Student: How does the starting nanobody sit on its target, a bacterial transcription activator effector binding domain-containing protein? Here are the sequences, each numbered sequentially rather than by an antibody scheme.

Target: MTKNIVGSSTELQVTTEHMNVSDSSNNRKIFNLWRHFMMNNYRKLLPYCVDENIIALEEPITRNHIRKWAAIEIASNAEYSTQTDCLEKLTINGEYFGFIHTGTALQFNQVYQQAIDYLRNNNIKIDENRPRLEIMHRDYLPDNPLSKEEFWIPIIM

Starting nanobody: QVQLQESGGGLVQPGGSLRLSCAASGRIPNINSTSWFRQAPGKEREFVATAFWSFGMMFYADSVQGRFTVSRDNAKNTVYLQMNSLKPEDTAVYYCAIDLARRGKPPPDYWGQGTQVTVSS

The predicted pose of the binder on its target:
């Protein structure tokens, strides 16, 4: 897989001893990330994008820190400058295993765990050093049981 | 030539509710988002809420978060603003606006004529 990503990101701190406080702060950061990206950047990126899909990324930083992205895939030949809009570029490379979730957002965590278990049961190693991707198509609706999203897990061949 | 028209405004007591509608006079293809703005006398127009036509995403100004809900009826091609727990400071002319899925930033591509909301004892 090779994808050229443009988006904005925020770092989240993960701790098991203070989950409720960290979860509330992290949820607020994620909400503000998507609000800012969708309100200020999404529309003007559309001329440069491969498609109209939005991409959520979870990038590992350290054991206790992750980086969340709100992003879109741009065409490899697109001439877009990120300096004016406080956006960042990221290139995604390497082997991924792709899954499709059909259902509501509430069902997603269970489906995601089933995907992890499938990889383990088939001796497919997950690459903990590369980003995980969720791709939401334009017709995605979190409350619709017929809604589809892709999720991609980096693997070690 | 397509025009937007808001409806559902009026006079309401504090704590009351109103539901505004935004309707187009014709078909508007390839909509990115529909937004609500408001303008009180002597003040600048301010953002209230946005509904994206994709991804099920809605966003609100801090002053209305938790009290206002934007929704869409795909069958009627209509966007609504449900306003609950209304306060005197919500008194304004309310406008809907449409952004098309194309390049660029503000201003929106289409604007409504406005509907008056008055919250008063």

Tutor: Its CDR2 loop covers a largely hydrophobic helical face, including target W34, M38, M39 and Y42, and reaches the loop around target R138. In CDR3, binder D99 and D109 form salt bridges with target R43. All structures and binding outcomes here come from computation, not measurement.

Student: The first round is I31T/P106E. Binder I31 in CDR1 hydrogen-bonds through its backbone to target R138, and P106 in CDR3 grazes target R43. What happens?

Tutor: Predicted binding is essentially unchanged, so the baseline stays. T31 rests against R138 and E106 still only grazes R43, while a few hydrogen bonds elsewhere disappear. Both positions seem peripheral.

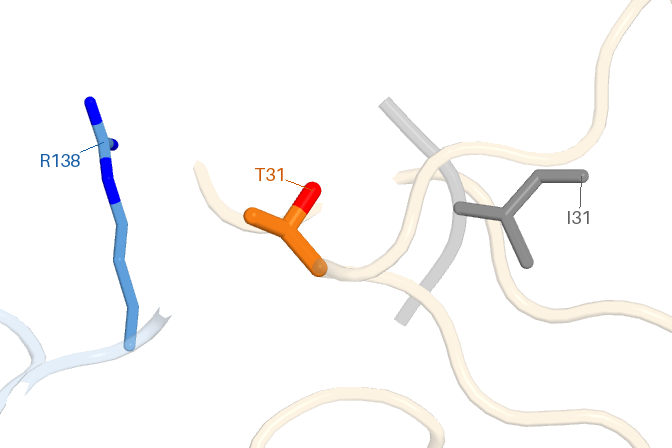
I31T beside target R138, with the old side chain gray, the new one orange and target residues blue. Only one of the repeated predictions is pictured each time, with dashes for its possible hydrogen bonds; the text follows the consensus of the predictions, so the two can differ.

Student: What about D99Q/R103M in CDR3? D99 pairs with target R43, and R103 lies against target P47.

Tutor: Predicted binding is sharply reduced, and the nanobody has no reliable placement. Glutamine cannot form the salt bridge and methionine lacks arginine's polar tip, so either loss could matter.

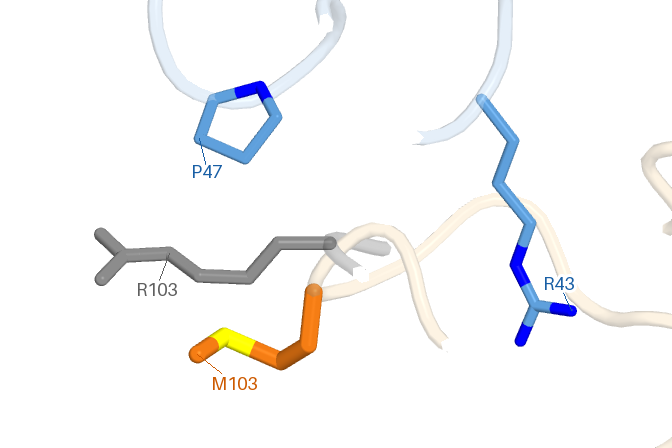
R103M with target R43 and P47.

Student: Next is T50M/F55V/F59W/D99W. In CDR2, T50 touches target M39, F55 nestles among target M38, Y42, I54 and M136 to R138, and F59 covers target F31, W34, R35, M38 and M39. D99 holds its salt bridge.

Tutor: The modelled interface deteriorates badly, leaving no dependable pose. Valine probably underfills the F55 pocket, and the tryptophans may crowd their sites, but these effects cannot be separated.

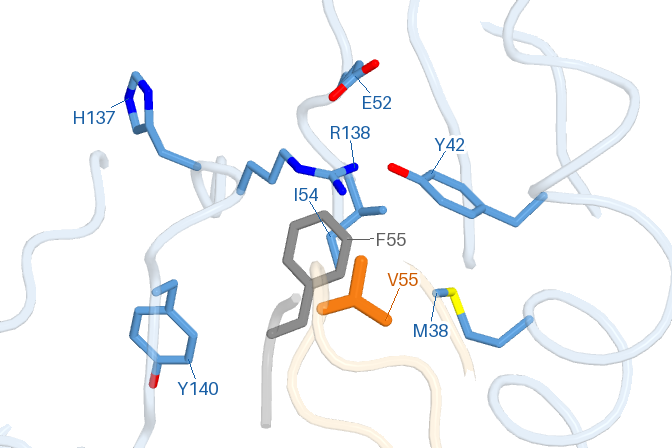
F55V overlaid on the baseline pose, near target M38, Y42 and I54.

Student: And I31V/F55L/F59Y/R102I? That alters the R138 backbone contact, both those aromatic sites, and binder R102, which sits near the like charge of target R43.

Tutor: Predicted affinity is much lower, with no convincing complex. Any relief of charge repulsion is apparently outweighed. Leucine is hydrophobic but lacks a flat ring, and tyrosine brings a hydroxyl to a greasy patch.

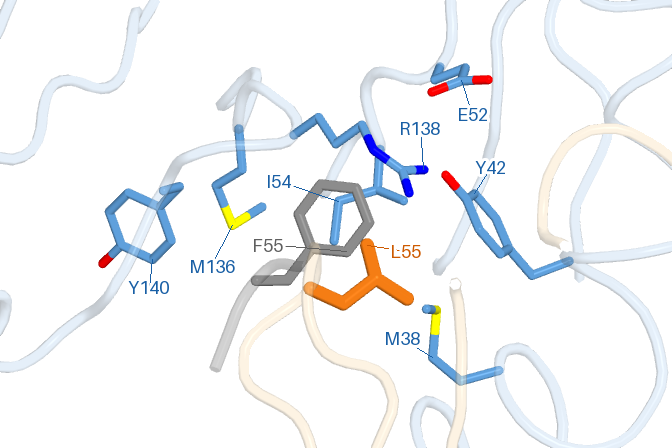
F55L overlaid on the baseline pose, near target M38, Y42 and M136.

Student: How does T50E/F52P/F55I/D99T fare? Binder F52 leans on target M38 and M39, T50 on M39, F55 fills its pocket, and D99 pairs with R43.

Tutor: It is predicted to bind far more weakly, and its position is uncertain. Plausible causes include a charge beside methionine, a proline distorting CDR2, the missing rings and the lost acid.

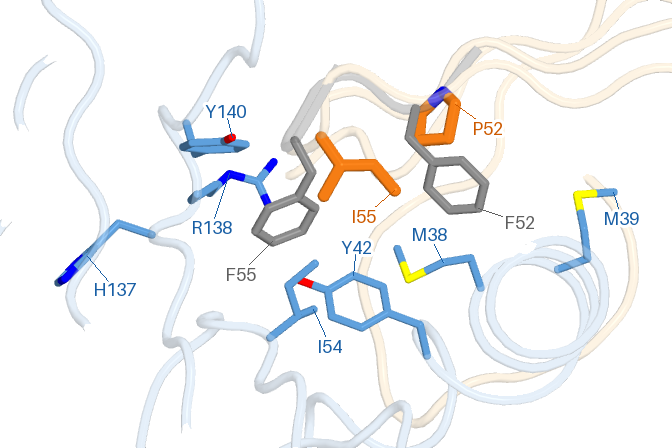
F55I and F52P overlaid on the baseline pose, near target M38, M39 and Y42.

Student: Then F55N/K105R? F55 is the pocket residue, and K105 in CDR3 lies against the similarly charged target K44.

Tutor: Predicted binding drops steeply, and no trustworthy pose emerges. K105R keeps the charge, so I suspect mainly the small, polar asparagine, though it is not tested alone.

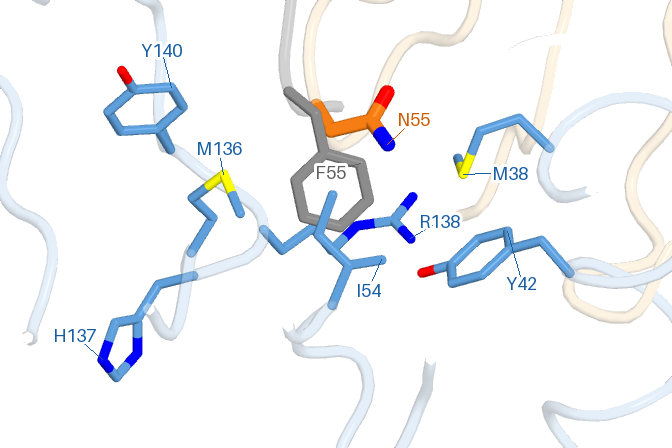
F55N overlaid on the baseline pose, near target M38, Y42 and I54.

Student: What of T50H/F55Y, replacing the threonine against target M39 and the phenylalanine in the pocket?

Tutor: Predicted binding is improved, and this becomes the baseline. H50 still touches M39. Y55 keeps most pocket contacts and the backbone hydrogen bond to target Y140, while adding hydrogen bonds to target Y42 and the backbone of target E52. Binder R102 leaves R43 to pair with that glutamate, though it now nears R138. Keeping the ring while adding polar partners probably helps, but H50 may contribute too.

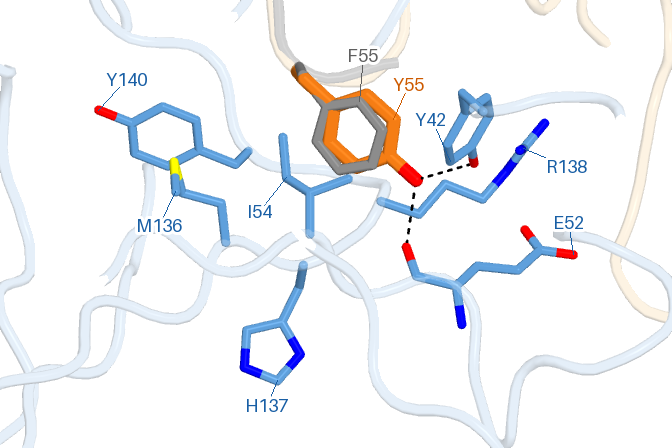
F55Y among target Y42, E52, I54 and Y140.

Student: From there comes Y55T/D99N/G104L/D109N. Y55 occupies the pocket, both aspartates pair with target R43, and G104 in CDR3 shares a backbone hydrogen bond with target L46.

Tutor: The modelled interface deteriorates severely, with no settled arrangement. The ring and both salt bridges are removed together, and leucine may resist a backbone shape that glycine allows.

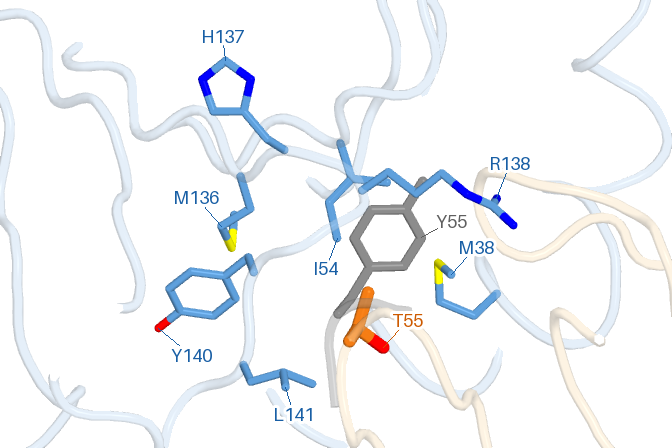
Y55T overlaid on the baseline pose, near target M38, I54 and R138.

Student: And Y55F/A101G? Y55 hydrogen-bonds to target Y42 and E52, while A101 in CDR3 brushes target R43, L46 and R138.

Tutor: Predicted affinity is much lower. F55 still occupies the pocket, but without the hydroxyl's bonds or the backbone bond to Y140. G101 makes only light contact. Binder R102 loses its salt bridge, although its backbone and that of K105 now bond to R43. The lost polar contacts may explain the decline, and glycine may also loosen the loop.

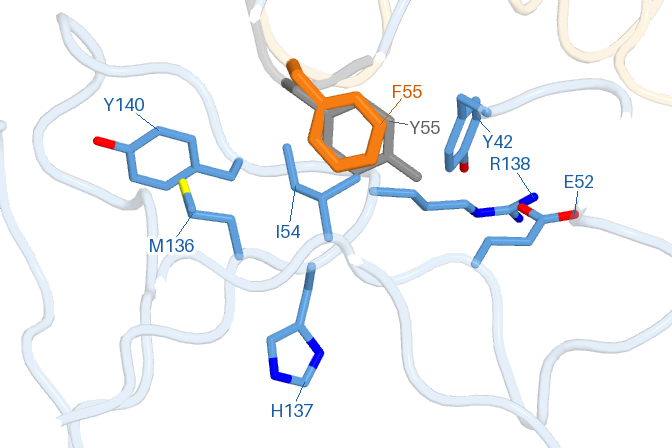
Y55F among target Y42, E52, I54 and Y140.

Student: Next, S54Y/Y55M/R102K/G104W. Binder S54 rests on target R138, Y55 is in the pocket, R102 pairs with target E52, and G104 bonds to target L46.

Tutor: This variant is predicted to bind far more weakly and cannot be placed reliably. Methionine gives up the ring, while large aromatics at two small positions could obstruct the approach.

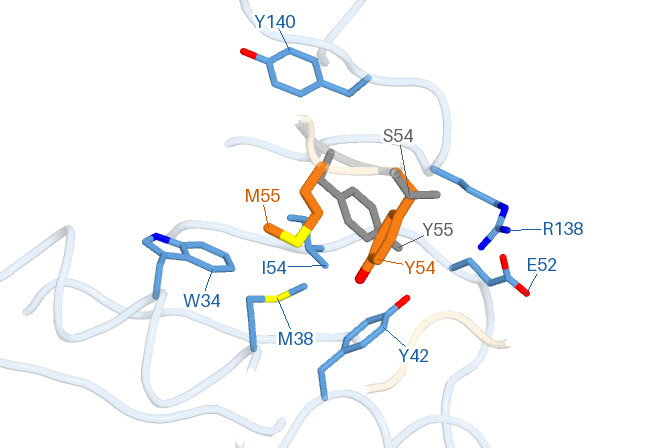
Y55M and S54Y overlaid on the baseline pose, near target M38, Y42 and R138.

Student: What about I31T/N32L/Y55F/A101G? In CDR1, I31 now has no lasting contact and N32 skims target R138. Y55 has its pocket hydrogen bonds, and A101 its light contacts.

Tutor: The modelled interface improves, and these changes enter the baseline. L32 lies against target Y42, while T31 only skims R138. F55 keeps the backbone bond to Y140, binder S54 bonds to the R138 backbone, and the R102 and K105 backbones bond to R43.

Since Y55F/A101G alone greatly reduces predicted binding, the CDR1 pair makes the difference. Leucine's hydrophobic contact is the likelier cause, given the neutral round containing I31T, but it is not isolated.

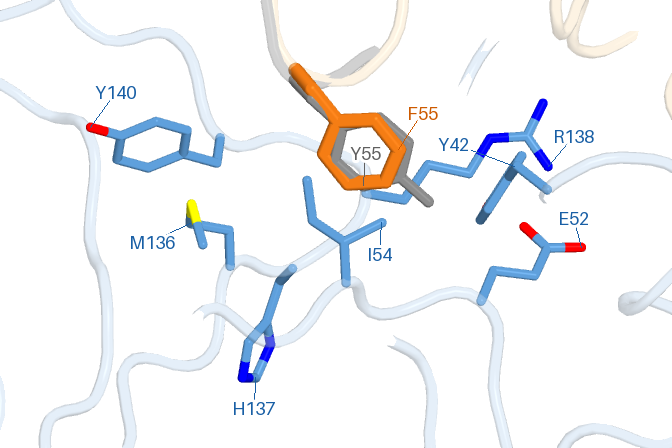
Y55F with target Y42, I54, M136 and Y140.

Student: How about F59E/R103Q? F59 covers the helical patch around target W34, and R103 touches target P47 and hydrogen-bonds to the backbones of target L46 and C49.

Tutor: Predicted binding is greatly reduced, with no credible pose. Glutamate would put a charge on a mostly nonpolar surface, and the shorter glutamine may miss those backbone groups.

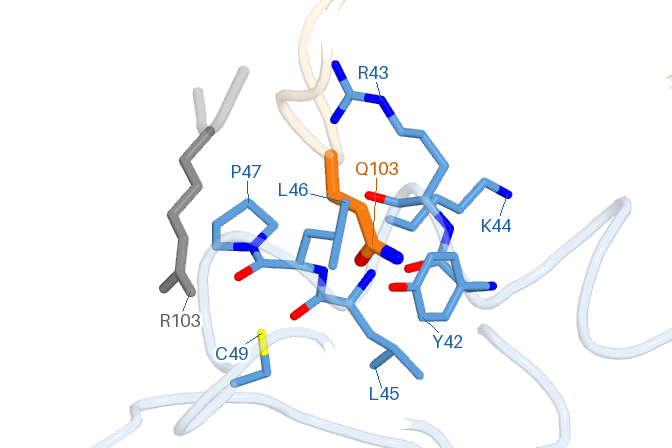
R103Q overlaid on the baseline pose, near target L46, P47 and C49.

Student: And N30W/F59Y? N30 in CDR1 just brushes target R138, and F59 covers that same patch.

Tutor: Predicted affinity falls a long way, and the docking becomes uncertain. Both rounds containing F59Y end like this, suggesting that even a hydroxyl fits poorly there. The bulky W30 could also be responsible.

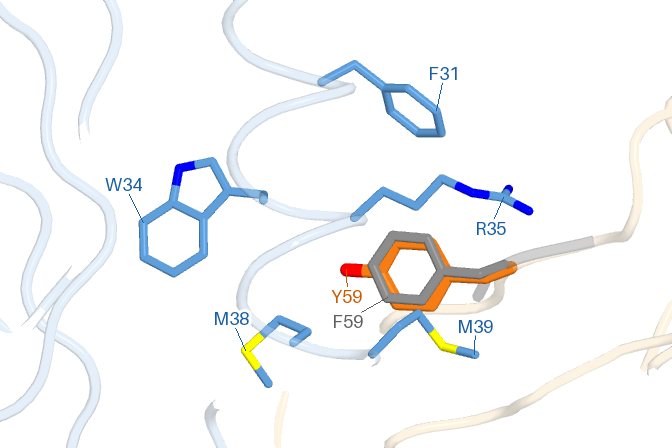
F59Y overlaid on the baseline pose, near target F31, W34, R35, M38 and M39.

Student: Then T31P/F52I/F59M/P107Q? T31 skims target R138, F52 touches target M38, F59 spans the helix, and P107 in CDR3 rests on target R43.

Tutor: The modelled interface deteriorates greatly and has no well-defined geometry. Isoleucine and methionine stay hydrophobic but may not reproduce the rings' shapes. Adding one proline and removing another could also reshape the loops.

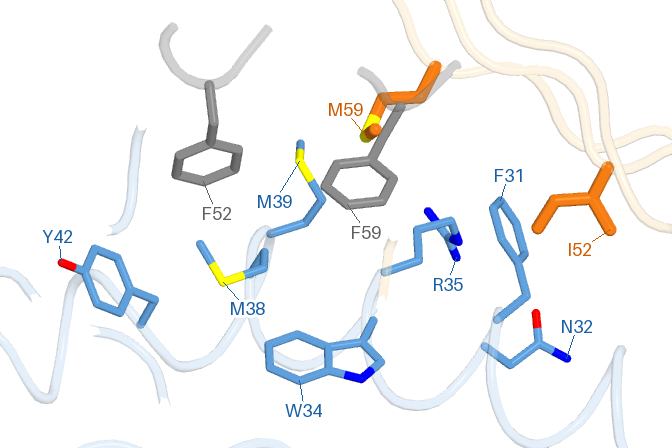
F59M and F52I near target W34, M38 and M39.

Student: What happens with F52S/R102S? F52 leans on target M38, and R102 bonds through its backbone to target R43.

Tutor: Predicted binding is much reduced, without a reliable pose. Serine could in principle keep that backbone bond, so losing the ring at binder position 52 seems the stronger suspect.

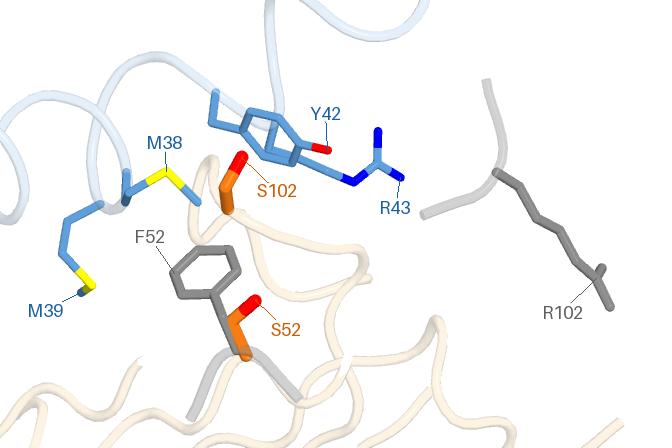
R102S and F52S overlaid on the baseline pose, near target M38 and R43.

Student: And T31I/F52L, changing the residues that skim target R138 and lean on target M38?

Tutor: It is predicted to bind far more weakly. I31 makes no lasting contact, and L52 scarcely reaches M38. Binder L32, H50 and M57 also lose contact with target Y42, M39 and W34, respectively. F52 may therefore brace its neighbours, although T31I could share the blame.

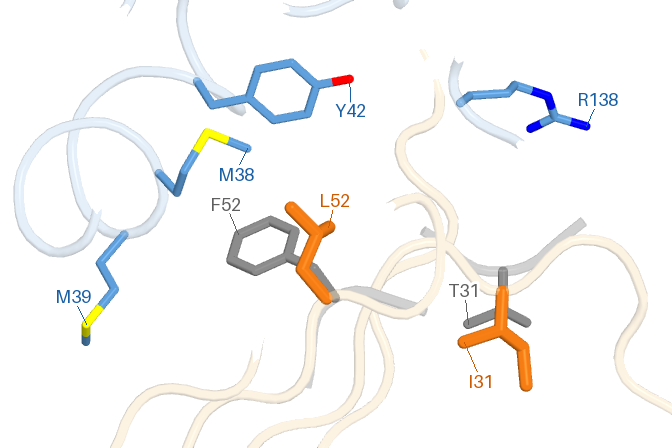
F52L and T31I near target M38, Y42 and R138.

Student: Next is F55W/M57L/L100Q/R103L. F55 fills the pocket, M57 in CDR2 touches target W34 and M38, L100 in CDR3 grazes target R138, and R103 bonds to target L46 and C49.

Tutor: Predicted affinity is far lower. W55 does occupy the pocket, adding hydrogen bonds to the backbones of target M136 and H137, and Q100 still grazes R138. But L57 loses W34, L103 trades arginine's hydrogen bonds for contact with target E52, and binder S54 and R102 also lose hydrogen bonds. Those losses probably outweigh anything tryptophan offers.

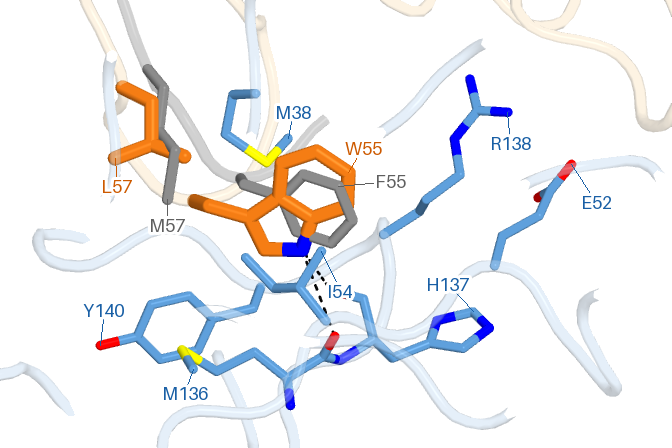
F55W and M57L near target M38, M136, H137 and Y140.

Student: What about T31E/L32I/F59L/R103L? T31 is near target R138, L32 meets target Y42, F59 covers the helix, and R103 grips the loop around target P47.

Tutor: The modelled interface deteriorates markedly, leaving the placement unresolved. Leucine offers neither the broad face of F59 nor the hydrogen-bonding tip of R103, though the CDR1 changes may matter too.

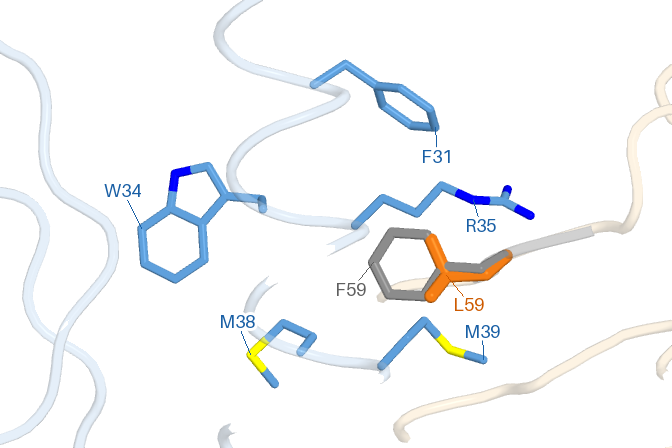
F59L overlaid on the baseline pose, near target F31, W34, M38 and M39.

Student: Which design comes out best overall?

Tutor: The one carrying I31T/N32L/T50H/A101G, with F55 restored. Its predicted binding is much improved over the start, with moderate confidence in the interface.

Its sequence is: QVQLQESGGGLVQPGGSLRLSCAASGRIPNTLSTSWFRQAPGKEREFVAHAFWSFGMMFYADSVQGRFTVSRDNAKNTVYLQMNSLKPEDTAVYYCAIDLGRRGKPPPDYWGQGTQVTVSS

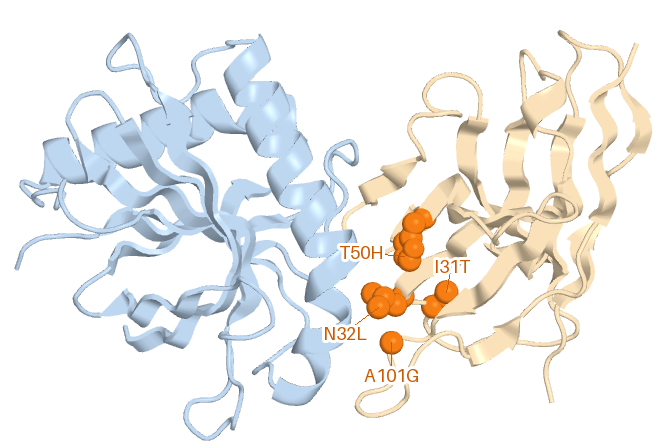
The final complex, with the target pale blue, the binder pale orange and side chains that differ from the start as orange spheres.

Student: So what does this target want from a binder?

Tutor: The predictions favor an aromatic CDR2 surface on the target's hydrophobic helix. Binder position 55 suits phenylalanine or tyrosine, depending on the surrounding residues, in the pocket by target M38, Y42 and I54. Phenylalanine is favored at binder 59, over the W34 patch, and at binder 52, against M38. Binder L32, H50 and M57 extend that surface.

Around it, they favor polar anchors: a small S54 bonding to target R138, an acidic D99 pairing with target R43, and a long R103 reaching the backbones of target L46 and C49.

They argue against nonaromatic residues at binder 55, replacing F52 or F59 even conservatively, and removing the charges of D99 or R103. Because every round combines changes, these preferences rest on recurring patterns rather than on any change tested alone.